# Side-chain replacements in a minibinder against the phage GA capsid protein

The target was the capsid protein of Enterobacteria phage GA.

Target sequence: ATLRSFVLVDNGGTGNVTVVPVSNANGVAEWLSNNSRSQAYRVTASYRASGADKRKYAIKLEVPKIVTQVVNGVELPGSAWKAYASIDLTIPIFAATDDVTVISKSLAGLFKVGNPIAEAISSQSGFYA

Starting binder sequence: SEEEEADRLMRRAERALRRLFRREQRLIPYMPYDPRYDQAELKYEHAEYFYEHGNYRDAREQAEQHLRAVDEIEQ

Computed backbone of the complex, before any changes:
Amino acid sequence: ATLRSFVLVDNGGTGNVTVVPVSNANGVAEWLSNNSRSQAYRVTASYRASGADKRKYAIKLEVPKIVTQVVNGVELPGSAWKAYASIDLTIPIFAATDDVTVISKSLAGLFKVGNPIAEAISSQSGFYA
Amino acid sequence: SEEEEADRLMRRAERALRRLFRREQRLIPYMPYDPRYDQAELKYEHAEYFYEHGNYRDAREQAEQHLRAVDEIEQ
């Protein structure tokens, strides 16, 4: 796929987080929301063959929490923490196009607002029967 | 001078930062996220801030912290 900017967090306009392509070196595509990697939303995507019959995608997401810290009397940005997500996707090379498309749709549905996983994350809770 | 010493250290720190980015790029598909890379970069960014504002002592201090952090990652 051709690298292009995309909205990573869609808040209806004003609060959107857009990431832009910054690298496609060594088989790793990288997008950032700003010029400082330590303080940016960051997406990396890589693709490789795995054995004779499989394709692997490694997708990584970093979501930052930036705070102000005092360094030698000066207020400078610092990092309180980052949330990280990693998706490893293994697809047989024989998978039909329609079946591969379902995988993408399934991943989108997994975190859709209102579905149980998104709800648990938002409320910082576990999962209950 | 303090400026000249800071300039040499900042150049060394920049080279170390570029080396660190190359290392991370090669490893990111295979390794878990390692927050040490971000912390090392943050020290460089703080050093750069102080250098650009003429505070060469603090620039050197932060650049040395950056270099130490890179060394620890590369061990």

All structures and effects on binding were computed, not measured.

## The helical contacts and the connecting loop

The first design, L42V+F50W, left predicted affinity unchanged. In binder helix 2, F50 lay against target V71, V74 and L76; tryptophan kept these hydrophobic partners and also reached N72. Shortening binder L42 traded its contact with target G78 for a glancing one with S38. The starting binder remained the parent, the best sequence so far and the basis for the next design.

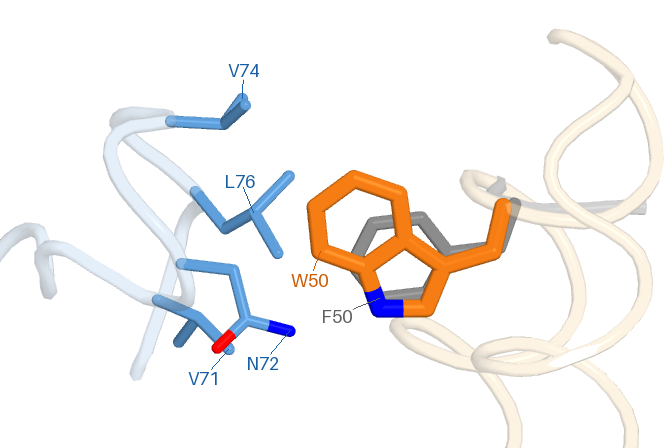
F50W beside target V71, N72, V74 and L76, with the old side chain gray, the new one orange and target residues blue. These views use one predicted model apiece and draw its polar contacts as dashes; the text goes by what most predictions agree on, which may be fewer bonds.

Q25R+H66F came out level with the parent. Binder Q25, in helix 1, had only brushed the target, whereas arginine hydrogen-bonded to target S23, touched A25 and V28, and formed a salt bridge with E30. Repulsion from nearby target R37 may have offset these gains. Binder position 66 made no lasting contact in either form.

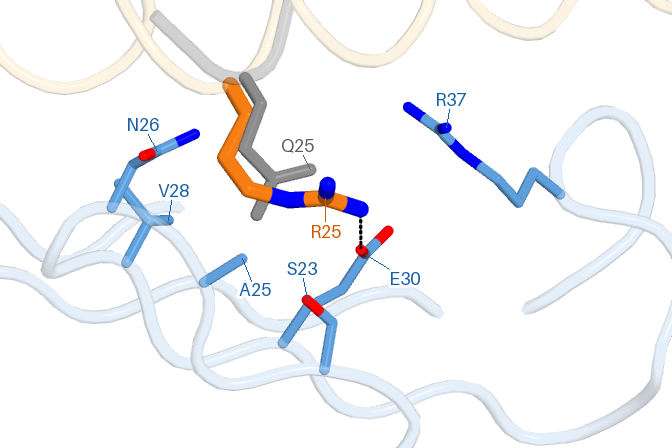
Q25R with target S23, A25, V28, E30 and R37.

Y33D+E45L was expected neither to help nor to hurt. Binder loop residue Y33 had rested on target E62, K82 and Y84. Aspartate kept the contact with target Y84 and paired with K60, but sat near the like charge of E62. Leucine at binder position 45 gave up hydrogen bonds to target S36, S38 and Q39 while still touching S36, suggesting that those bonds were dispensable.

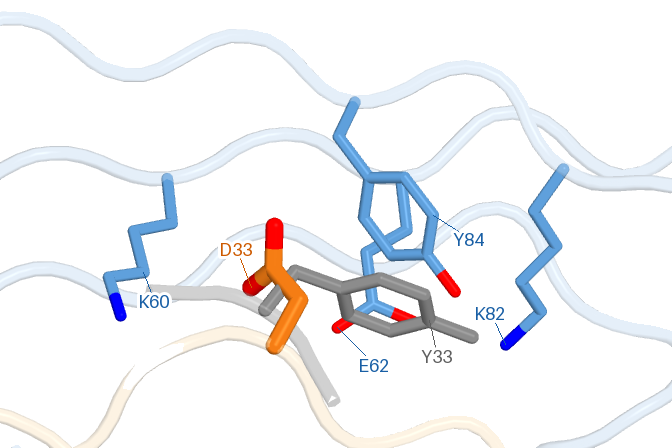
Y33D with target K60, E62, K82 and Y84.

Predicted affinity was slightly lower for P35W+D38S. Binder P35 had no lasting contact, while D38 formed a salt bridge with target K82. Losing that charge pair might account for the decline, but the complex could not be modelled reliably, and neither replacement was tried alone.

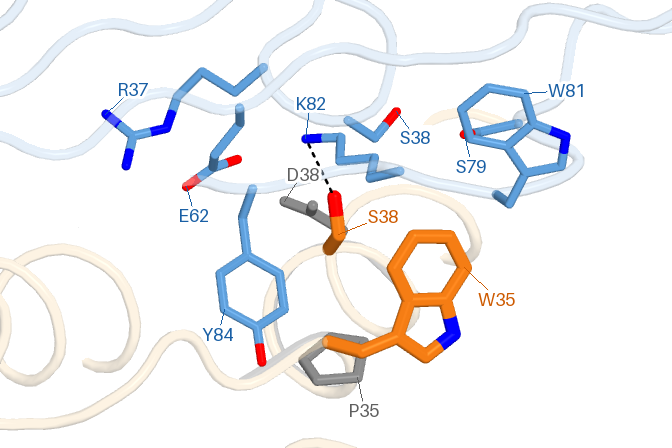
D38S and P35W with target residues including S38, E62 and K82.

Q25R+I28A made no appreciable difference to the prediction. The arginine again approached target R37, this time without pairing with E30. Alanine lost the contacts of binder I28 with target V28 and T44 but retained the backbone hydrogen bond to K60, an interaction that does not require a large side chain.

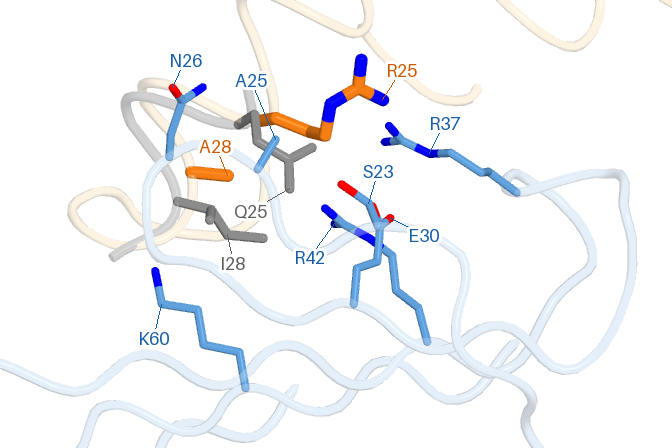
Q25R and I28A with target residues including E30, R37 and K60.

With P29D+R68D, predicted affinity held steady. Binder loop residue P29 had sat against target V28 and S46, and aspartate exchanged this packing for a hydrogen bond to S46, apparently an even trade. The charge reversal at binder position 68 involved no stable target contact.

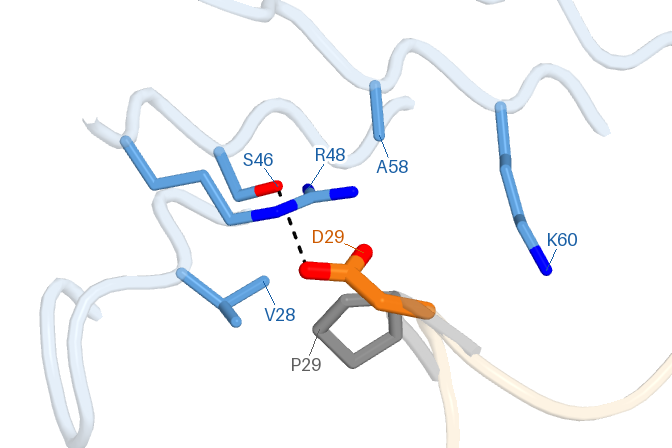
P29D with target V28, S46, R48, A58 and K60.

I28F+E41L also matched the parent in the prediction. Phenylalanine spread across target V28, T44, A45, S46, A58 and K60, but the backbone hydrogen bond from this position disappeared, and binder P29 lost its original partners. Binder L41 stayed against target R37 and S38 without glutamate's hydrogen bonds to their backbone. Gains and losses may have cancelled.

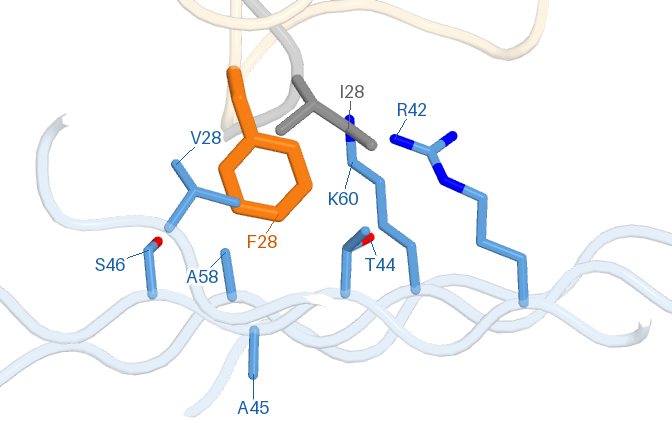
I28F with target V28, T44, A45, S46, A58 and K60.

## The target's strands and the surface around R37

F50K came out behind the parent in the prediction. No reliable binding geometry emerged, so the lysine's contacts were unknown. A charged side chain was probably a poor match for target V71, V74 and L76, the nonpolar patch that phenylalanine had covered.

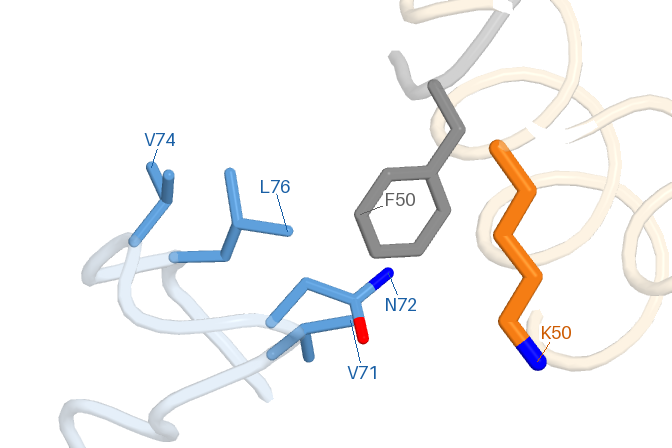
F50K with target V71, N72, V74 and L76.

P29H+Q39L left predicted binding about where it was. Histidine touched and hydrogen-bonded to target S46, while binder M31 lost its backbone bond to target K60. Binder Q39 had only grazed target S79, so little was given up when leucine made no stable contact.

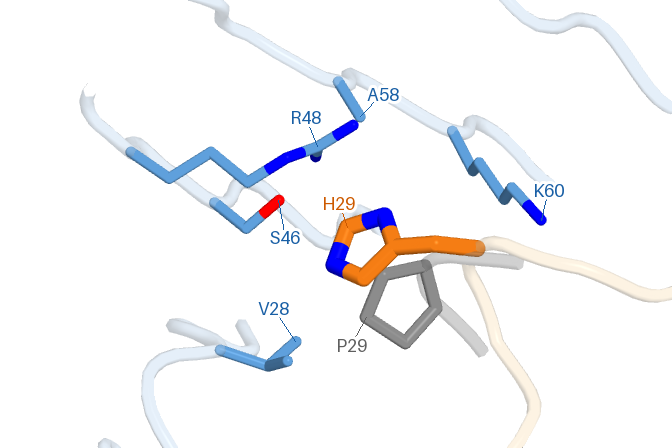
P29H with target V28, S46, R48, A58 and K60.

F21L+I28A was likewise predicted to be neutral. Leucine lay against target R37 as binder F21 had, suggesting that an aromatic ring was unnecessary there. Binder A28 again preserved only the backbone bond to target K60.

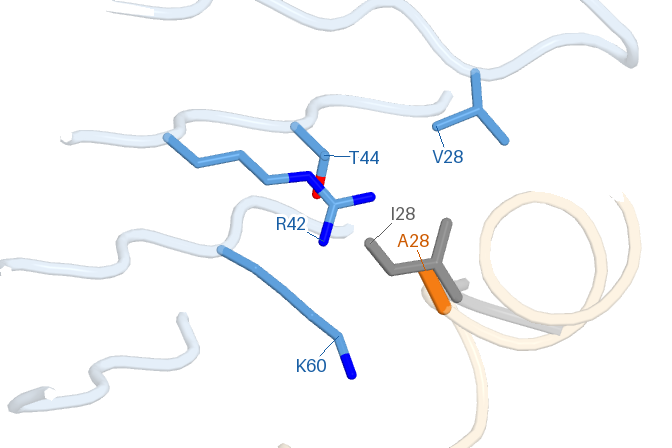
I28A with target V28, R42, T44 and K60.

F50M was expected to hurt binding. The binder could not be placed with confidence, leaving no new contacts to compare. Because methionine is nonpolar, hydrophobicity alone seemed insufficient for target V71, V74 and L76. With tryptophan tolerated and lysine disfavored, the likely preference was for a broad, rigid aromatic face.

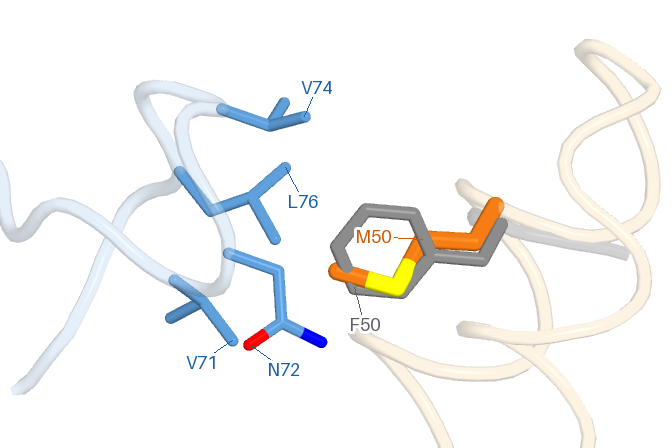
F50M with target V71, N72, V74 and L76.

M31Q+E61T produced no clear shift in predicted affinity. In the parent, the backbone of binder M31 hydrogen-bonded to target K60, and binder E61 to target N72. The new complex was too uncertain to show whether either bond survived. The starting sequence was still the parent.

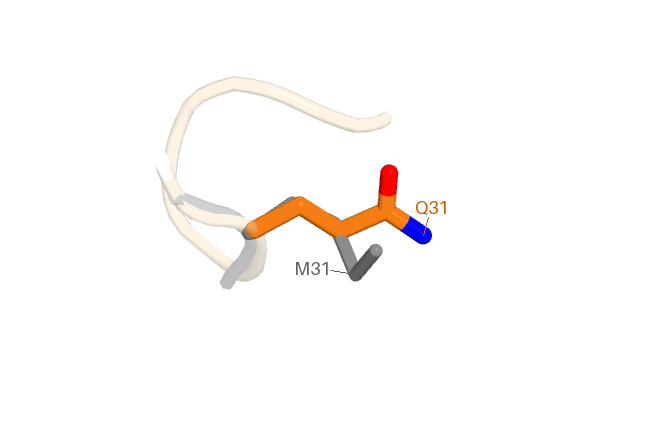
M31Q, with no target residue near enough to be drawn.

P29F+E45I came out ahead in the prediction and became the parent. Where proline had met only target V28 and S46, phenylalanine also covered T44, A45, A58, I59 and K60. Isoleucine replaced the hydrogen bonds of binder E45 with faint contacts to target S36, S38 and P77. Either wider coverage of the strands or removal of a glutamate that was costly to desolvate could have helped, but this design did not separate them.

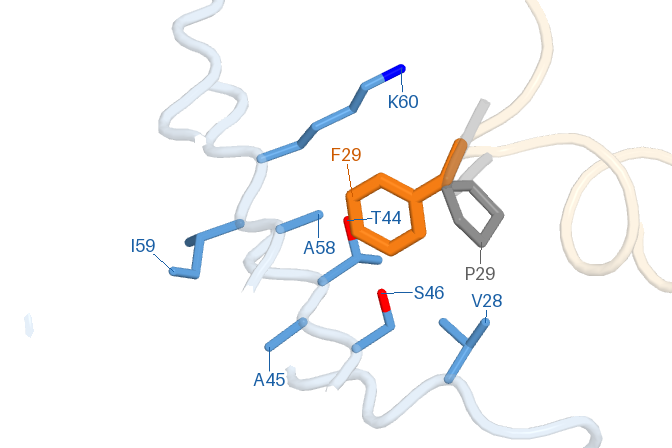
P29F with target V28, T44, A45, S46, A58, I59 and K60.

Predicted affinity was higher again with F21Y+Q25L, and both replacements were carried forward. Tyrosine kept the contact with target R37. Binder Q25, which in this parent hydrogen-bonded to target S23, gave way to a leucine resting on target V28 and E30. Added nonpolar packing was a plausible cause, although the tyrosine could also have contributed.

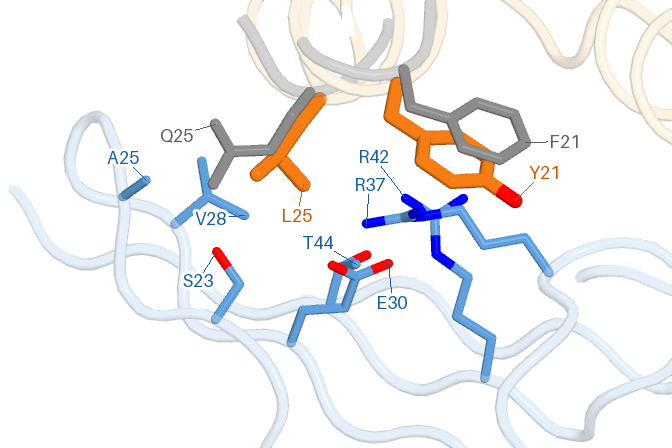
Q25L and F21Y with target residues including S23, V28, E30 and R37.

## Binder helix 1 and the adjoining loop

M31R+D71A tied with the parent in the prediction and was not retained. Binder position 31 held target K60 through its backbone, which arginine did just as methionine had. Neither residue at binder position 71 engaged the target consistently.

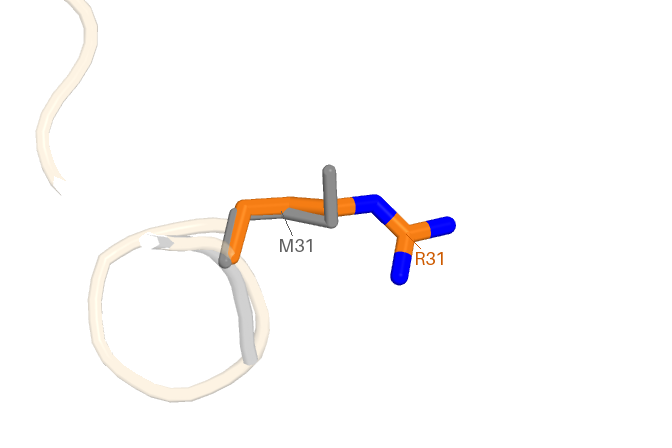
M31R, with no target residue within drawing distance.

Y21Q raised predicted affinity and gave the next parent. Glutamine remained against target R37 and added a hydrogen bond to it. An amide oxygen is a good acceptor for arginine's guanidinium group, and with no other replacement present, this bond was the likely source of the gain.

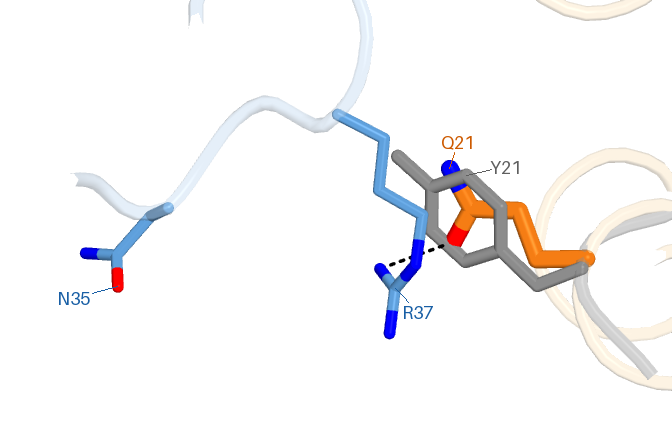
Y21Q with target N35 and R37.

L25I+F29D had about the same predicted affinity as the parent, which was kept. Isoleucine preserved leucine's contacts with target V28 and E30. Aspartate exchanged the broad footprint of binder F29 for a hydrogen bond to target S46. The contacts did not explain why this cost so little, and the result cautioned against crediting F29 alone for the earlier gain.

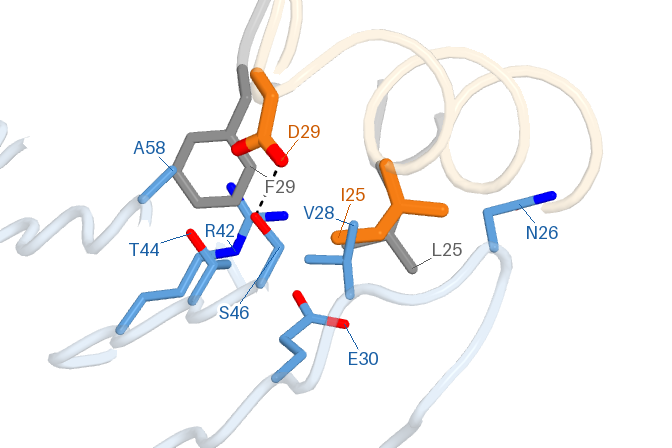
F29D and L25I with target residues including V28, E30, T44, S46 and A58.

## The interface as a whole

The best design carried F21Q+Q25L+P29F+E45I. It came out far ahead of the starting binder in the prediction, and its interface was modelled with moderate confidence.

Final binder sequence: SEEEEADRLMRRAERALRRLQRRELRLIFYMPYDPRYDQAELKYIHAEYFYEHGNYRDAREQAEQHLRAVDEIEQ

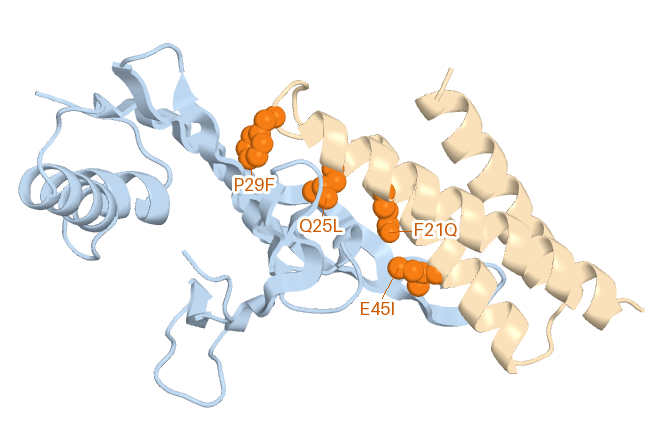
The final complex, with the target pale blue, the binder pale orange and side chains that differ from the start as orange spheres.

The predictions most clearly favored an aromatic residue at binder position 50, over target V71, V74 and L76, and glutamine at binder position 21, hydrogen-bonded to target R37. They also favored the designs that introduced aliphatic side chains at binder positions 25 and 45 and phenylalanine at 29. Those replacements arrived in pairs, however, and position 29 also tolerated polar residues able to bond to target S46.

Binder positions 28 and 31 held target K60 through the backbone and accepted varied side chains. The salt bridge from binder D38 to target K82 appeared worth keeping, on weaker evidence. Binder E24 paired with target R42, binder H46 and Y49 lay against the patch around target L76, and binder D58 bonded to target N72, but none of these was varied.

The predictions argued against lysine or methionine at binder position 50 and, mildly, against P35W+D38S. They showed no advantage for designs that put arginine at binder position 25, near target R37, or that altered helix 3 positions lacking target contacts.